Scientist: The target is the hydrogenase maturation factor HypA from Mycolicibacterium parafortuitum: MHEMAITLSVVDAVCEHAAGRRVHEVRLEVGALCAVVPDSMQFCFELATEGTAAAGARLDIDVRPGTGHCRTCGDDFVLADLILLCRCGSADIEVTAGRDILIRSMEVS

The starting nanobody, numbered sequentially along its chain, is: QVQLVESGGGLVQVGGSLRLSCVVSGSLSVLLNVGWYRQAPGKRREMVADINLLLGTNYAGSVKGRFTISRDNAKKTSYLQMNNVKPEDTGVYYCRLLLFGEYWGQGTQVTVSS

Structure prediction before any mutation:
Amino acid sequence: MHEMAITLSVVDAVCEHAAGRRVHEVRLEVGALCAVVPDSMQFCFELATEGTAAAGARLDIDVRPGTGHCRTCGDDFVLADLILLCRCGSADIEVTAGRDILIRSMEVS
Amino acid sequence: QVQLVESGGGLVQVGGSLRLSCVVSGSLSVLLNVGWYRQAPGKRREMVADINLLLGTNYAGSVKGRFTISRDNAKKTSYLQMNNVKPEDTGVYYCRLLLFGEYWGQGTQVTVSS
Repeated sequence: MHEMAITLSVVDAVCEHAAGRRVHEVRLEVGALCAVVPDSMQFCFELATEGTAAAGARLDIDVRPGTGHCRTCGDDFVLADLILLCRCGSADIEVTAGRDILIRSMEVS
Repeated sequence: QVQLVESGGGLVQVGGSLRLSCVVSGSLSVLLNVGWYRQAPGKRREMVADINLLLGTNYAGSVKGRFTISRDNAKKTSYLQMNNVKPEDTGVYYCRLLLFGEYWGQGTQVTVSS
């Protein structure tokens, strides 16, 4: 399950950064091209945080759109999926956004 | 503080191979998003390869089939194996980490000679 594997890694990073403090909220930025289902990640987060400093913490997921840049024609466009193909027919595409998972911030005490 | 240090660059002949390393140090041990970028003189920095936990590995079209990105989380290290190098692969290669922000190394020079 992709969501659980990612969520476990996120929780590990959160708990390490918290350094013993209690975590109340995690703000996560997820690229749309990661194909993560937010509701599934919410469920996985609840399970993965059990028994940790982040147990009971709220998870706020902000999904960021995918974007690409064609190196052939210079066009910039929105990527709805991982099909890296420009309108001009080129497959020489740089994905410029939407492939990353970032812990934007967290609330601790 | 998180620091990224690239190594393994140098002079390599056309058709040759080179392995770059990026060691991540600091308070965090988890590599969520690691990537390699390059910049040739007078050109913009471009993505070469990256790894994330969901999508696996991704490559620029110009290097697909020739370069391989990997990581060793125990050593907090990412590798870029460069095979069958071409003159257009010449440039400064940078490691990039996304975690609680964007982190870059200082870069390692790769020069492909004929």

All structures and effects on binding here are computed predictions, not laboratory measurements.

What does S27→H in the binder's CDR1 do?

Colleague: Predicted binding is essentially unchanged. Neither version settles into a reliable pose, so there are no contacts to interpret, and the starting design remains the parent.

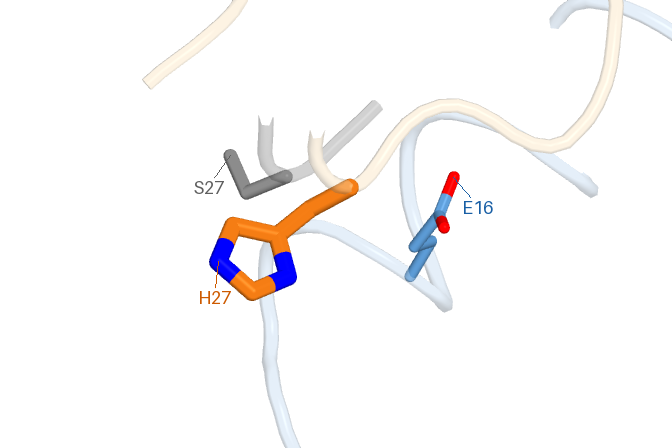
Binder S27→H near target E16, with the old side chain gray, the new one orange and target residues blue. Dashes in these pictures mark polar contacts in a single prediction; the description keeps to bonds found in a majority of the models.

Scientist: How about L55→M in CDR2 with L98→F in CDR3?

Colleague: That variant is predicted to bind worse and is dropped. Its placement is still uncertain, and neither substitution can be singled out.

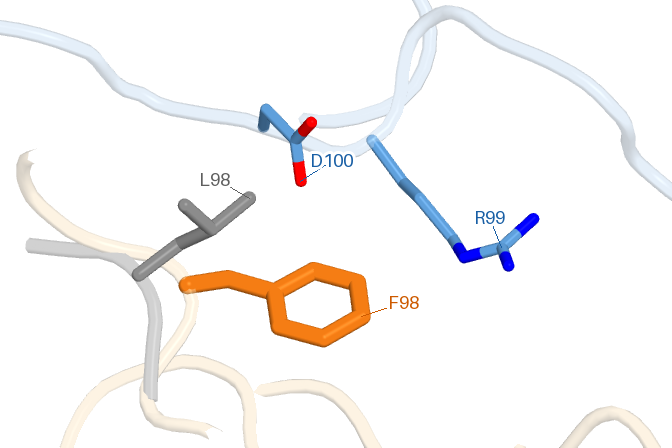
L98→F near target R99 and D100, with the old binder laid onto the new pose.

Scientist: And L98→R alone?

Colleague: It is predicted to improve binding and becomes the parent. A credible pose now appears, with binder R98 forming a salt bridge to target D100 and lying against L102. Arginine probably suits this strand because its charged tip pairs with the acid while its long stem covers the leucine.

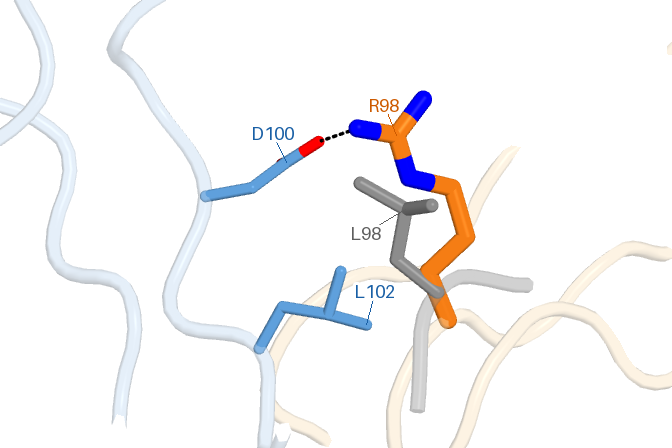
L98→R with target D100 and L102.

Scientist: Back in CDR1, what comes of S27→T?

Colleague: It is predicted to be harmless, without a gain, so the parent stays. Serine rests against target E16 and hydrogen-bonds to it through the backbone, whereas threonine only grazes D12 and E16. Binder R98 gains packing against target D100.

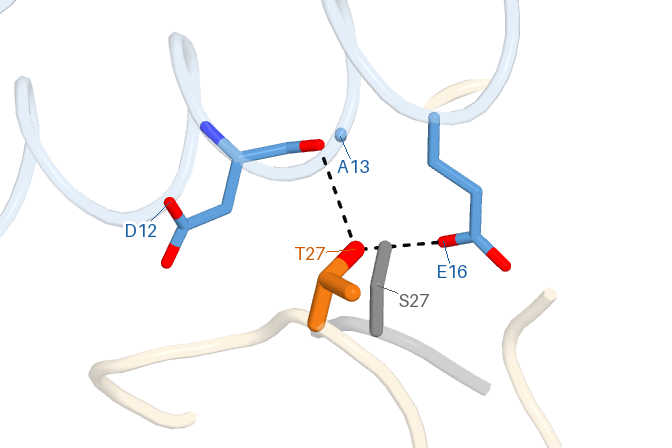
S27→T with target D12, A13 and E16.

Scientist: What about S27→I?

Colleague: Again the modelled interaction hardly changes, and serine stays. Isoleucine just brushes target E16, and binder Y59 loses a backbone hydrogen bond to target R71. The serine's bond to E16 seems dispensable.

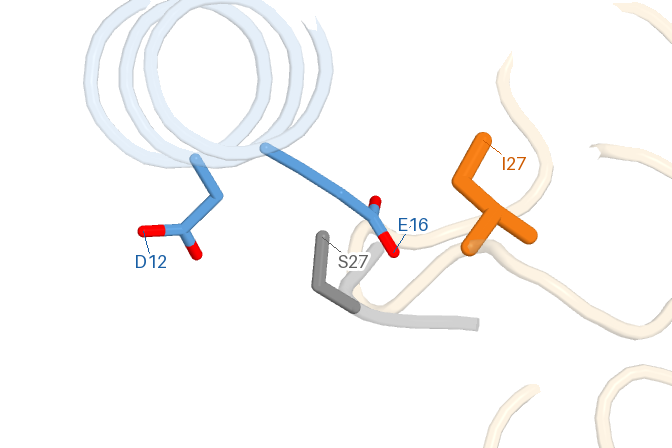
S27→I with target D12 and E16.

Scientist: What does G56→S do in CDR2?

Colleague: The modelled interaction gets stronger, and this is the new parent. Both residues make a backbone hydrogen bond to target R99. Elsewhere, binder S29 gains a backbone bond to target D12 and R98 packs against D100, while binder N33 and N52 lose hydrogen bonds and L54 leaves target I6. Those trades don't clearly explain the gain, though serine may steady the loop by being less flexible than glycine.

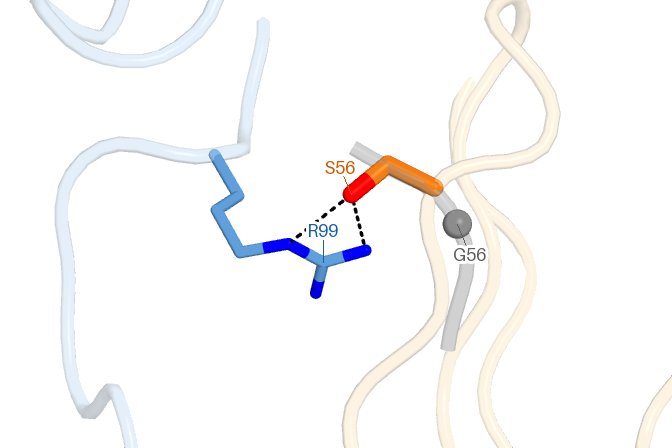
G56→S with target R99.

Scientist: And L54→P, in the same loop?

Colleague: This variant is expected to be a stronger binder and is carried forward. Leucine contacts only target H2, but with the pose shifted, proline also reaches I6 and C34. Its compact, rigid ring plausibly fits that nonpolar patch. Binder N33 regains its hydrogen bond to the backbone of target I101, and binder R44 meets target H69. In CDR1, S29 trades target D12 for E16, while S27 loses its bond to E16.

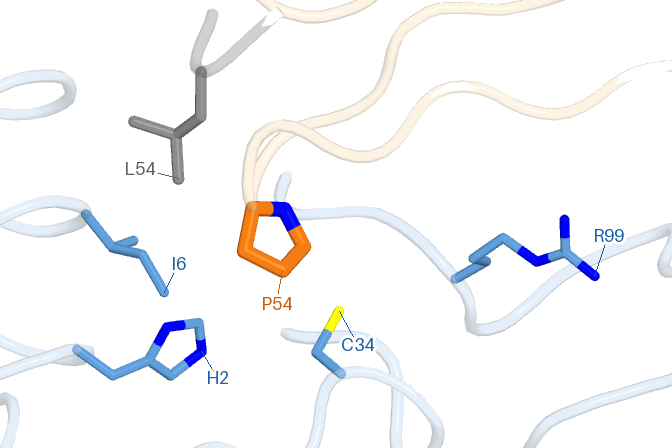
L54→P with target H2, I6, C34 and R99, the old binder laid onto the new pose.

Scientist: What happens with R96→Y, at the base of CDR3?

Colleague: It is predicted to impair binding, so arginine stays. Arginine only skims target D100, and tyrosine makes no lasting contact. Binder N33 also loses its packing on D100, and R44 loses a salt bridge to target E94 while gaining a hydrogen bond to H69. A positive charge near D100 may help even without close contact.

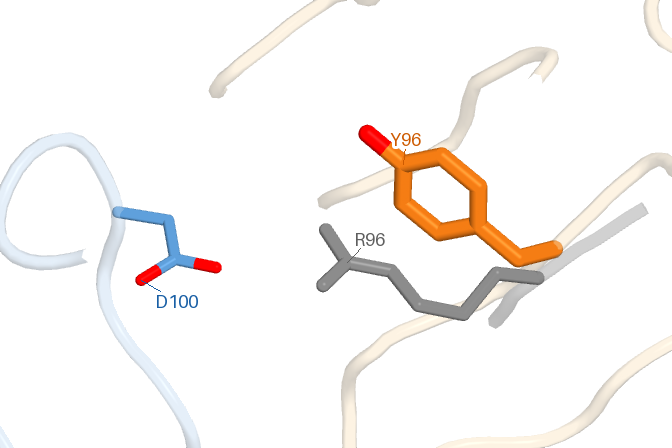
R96→Y with target D100.

Scientist: How does F100→W in the binder's CDR3 fare?

Colleague: It is predicted to bind worse and is set aside. Both rings lie against target H17, I103 and M106, so the contacts don't account for the difference. The larger indole may simply fit less comfortably.

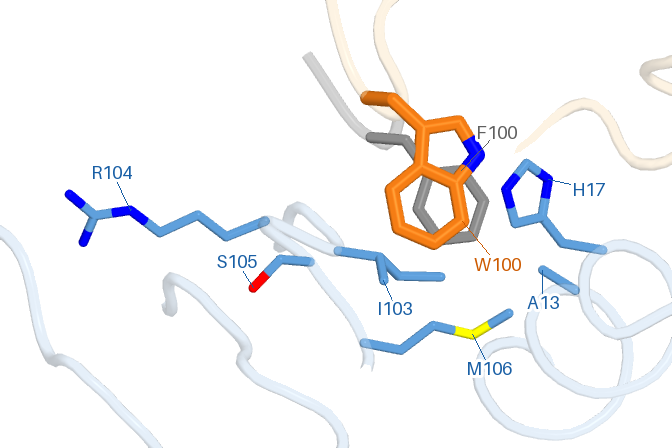
F100→W with target A13, H17, I103, R104, S105 and M106.

Scientist: And N52→R in CDR2?

Colleague: Predicted binding stays about level, and asparagine is retained. Either residue packs against target D100, but arginine forms no salt bridge there. Binder L28, S29 and P54 gain contacts while N33 and R44 lose some, which may even out.

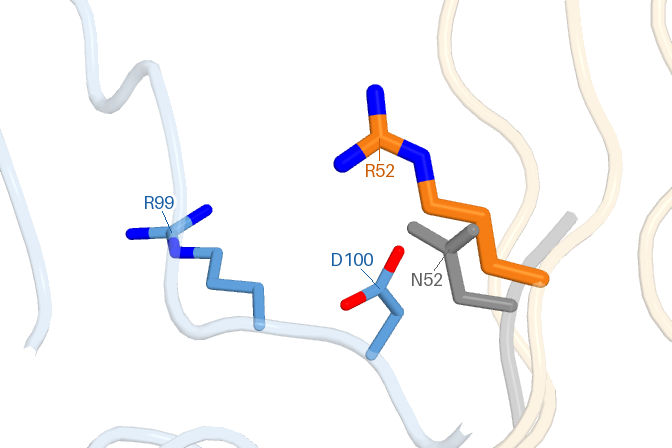
N52→R with target R99 and D100.

Scientist: What about L32→F in CDR1 together with F100→M?

Colleague: The pair is predicted to be very harmful and is discarded. In the parent, binder L32 sits against target S9, and F100 against H17, I103 and M106. The variant has no dependable pose, and this comparison can't separate the two substitutions.

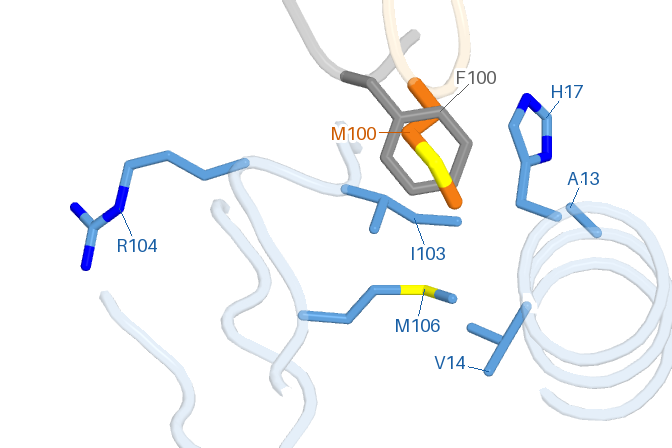
F100→M with target A13, V14, H17, I103, R104 and M106.

Scientist: What does R98→Q do?

Colleague: The modelled interaction gets weaker, so the parent stands. Glutamine still lies against target L102 but cannot make the salt bridge to D100, which suggests that the charge matters. Binder N33 and R44 also lose contacts, and new packing by L32 and F100 evidently doesn't compensate.

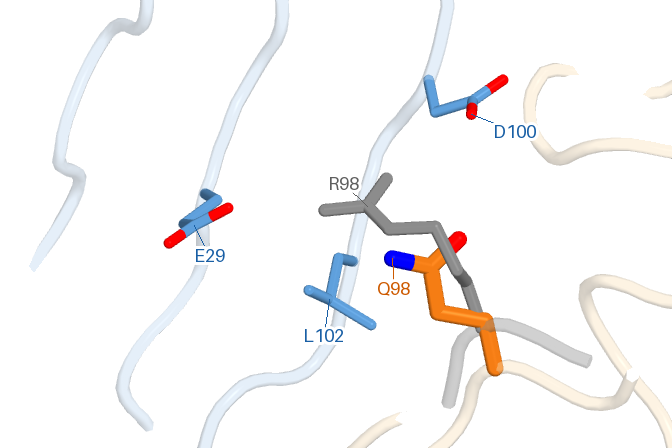
R98→Q with target E29, D100 and L102.

Scientist: And L32→I?

Colleague: That variant is expected to be a weaker binder and isn't kept. Leucine reaches target S9, whereas isoleucine holds no stable contact, although binder S29 adds a backbone bond to target E16. Branching closer to the backbone may keep the side chain from reaching the helix.

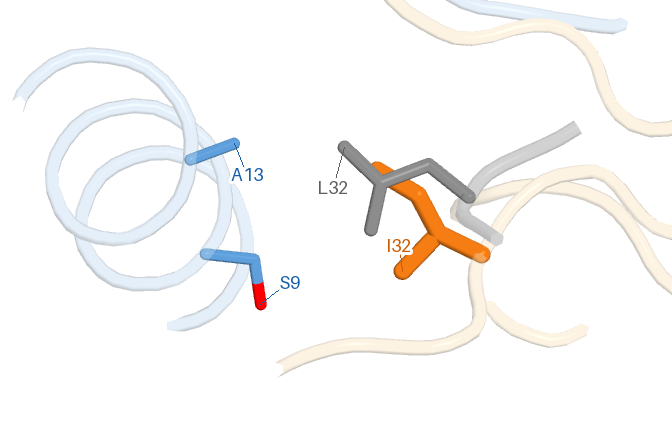
L32→I with target S9 and A13.

Scientist: How about S27→H combined with F100→V?

Colleague: It is predicted to bind far worse and is dropped. Binder S27 only grazes target H17 in the parent, while F100 lies against H17, I103 and M106, and the variant has no reliable pose. Since position 27 tolerates earlier substitutions, loss of the aromatic ring is the likelier cause, though it isn't isolated.

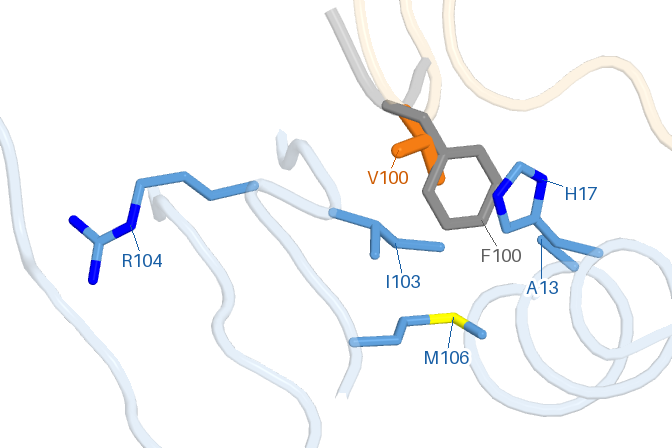
F100→V with target A13, H17, I103, R104 and M106.

Scientist: What comes of L32→F with L99→I in CDR3?

Colleague: Together they are predicted to improve binding, giving a new parent. Binder position 32 moves its packing from target S9 to A13, whose small side chain may leave room for a ring. At binder position 99, packing on target I103 gives way to light contact with A13, L102 and I103. Binder E46 gains a salt bridge to target R71 but also approaches the like-charged E94. Neither substitution can take sole credit, but F32 being acceptable here casts suspicion on F100→M in the earlier pair.

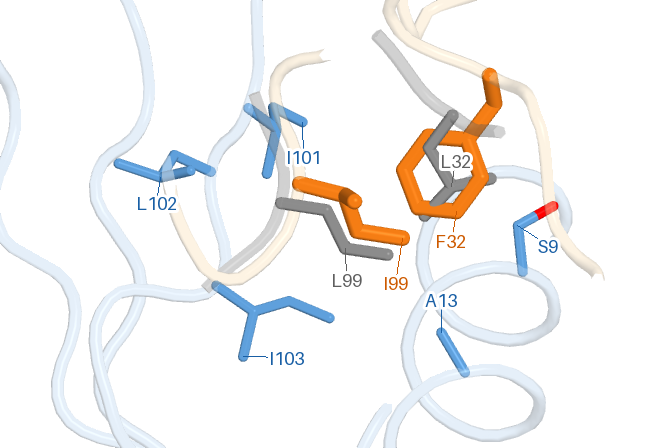
L99→I and L32→F with target S9, A13, I101, L102 and I103.

Scientist: And L28→I with V30→T, both in CDR1?

Colleague: They are predicted to be harmless but no help, so neither is adopted. Binder position 28 loses its faint contact with target E16, and position 30 comes away from A13. Binder F32 gains packing on target V10, perhaps offsetting that.

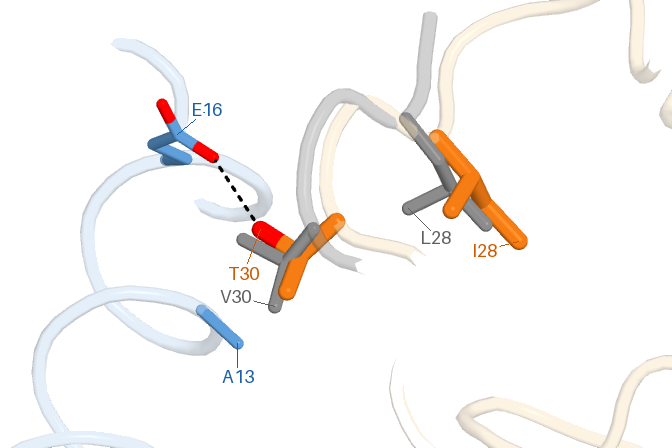
V30→T and L28→I with target A13 and E16.

Scientist: What about L28→V with R98→M?

Colleague: The modelled interaction gets much weaker, and the parent stays. Valine skims target E16 just as leucine does. Methionine keeps the packing on target L102 but gives up arginine's salt bridges, which in this parent reach both E29 and D100. Lost charge is the likely cause, in line with R98→Q, although L28→V may contribute.

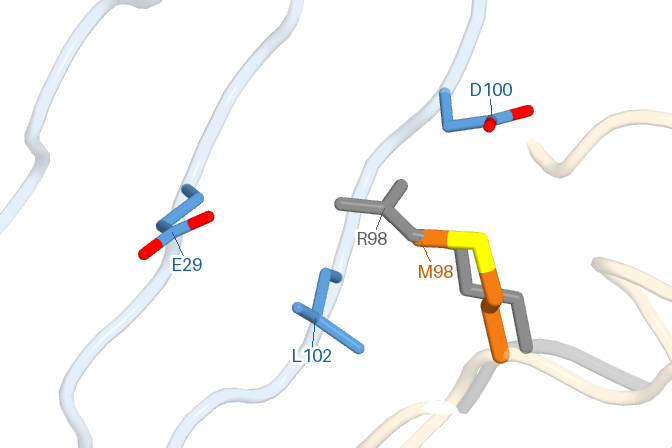
R98→M with target E29, D100 and L102.

Scientist: How does L28→I fare with L55→G in CDR2?

Colleague: This variant is predicted to bind far better and becomes the parent. Position 28 still only brushes target E16, and position 55 has no lasting contact before or after. The changes lie elsewhere: binder F32 adds packing on target V10 and I103, and binder D50 forms a salt bridge with target R99. Meanwhile, framework residues R44 and E46 let go of target H69, E94 and R71. Glycine may let CDR2 adopt a more suitable turn, but its effect isn't separated from that of L28→I.

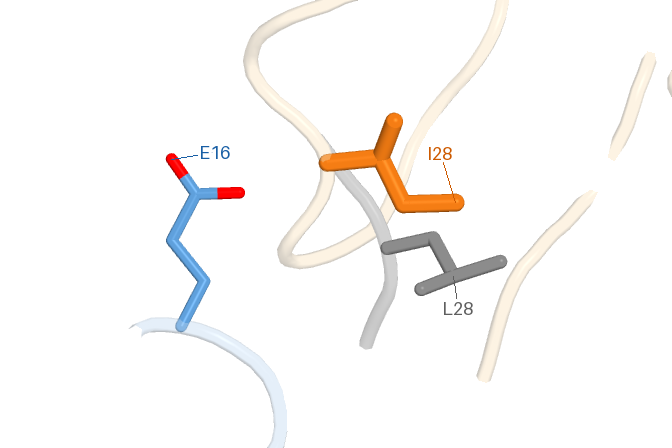
L28→I with target E16.

Scientist: Which design is best overall?

Colleague: That last variant, which is expected to be a far stronger binder than the start and has a confidently modelled interface. It carries L28→I, L32→F, L54→P, L55→G, G56→S, R98 in place of leucine, and L99→I.

Its sequence is: QVQLVESGGGLVQVGGSLRLSCVVSGSISVLFNVGWYRQAPGKRREMVADINLPGSTNYAGSVKGRFTISRDNAKKTSYLQMNNVKPEDTGVYYCRLRIFGEYWGQGTQVTVSS

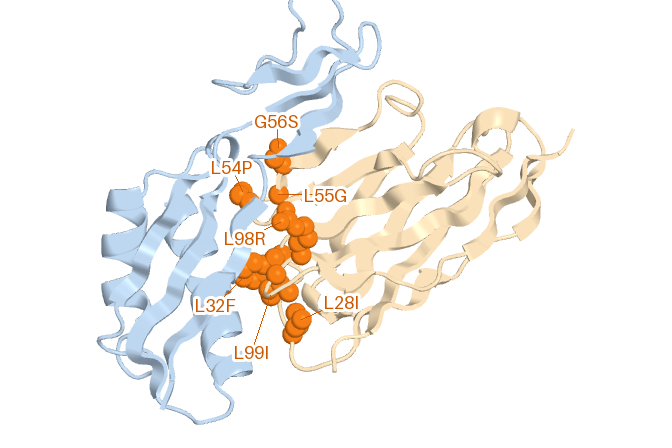
The final complex, with the target pale blue, the binder pale orange and side chains that differ from the start as orange spheres.

Scientist: So what does this target want from a binder?

Colleague: The predictions favor nonpolar cover for the target's helix from I6 to H17 and the neighboring strand. Binder F32 lies across target S9, V10, A13 and I103, and binder F100 against A13, H17 and I103. In CDR2, L53 and P54 cover target I6 and I101, with the proline also reaching C34.

They also favor matched charges and backbone bonds around target R99 to I103. Binder R98 pairs with target D100, and binder D50 with target R99. Binder N33 bonds to the backbone of target I101, N52 and S56 bond to R99, and I99 pairs backbone to backbone with I103. On the helix, the small polar S29 bonds to target E16.

The predictions argue against removing the positive charge at binder position 98, placing tyrosine at 96 or isoleucine at 32, and replacing F100 with tryptophan or, less certainly, methionine or valine. Binder position 27 appears permissive, while residues with little contact, such as 28 and 55, can still matter together, probably through loop shape.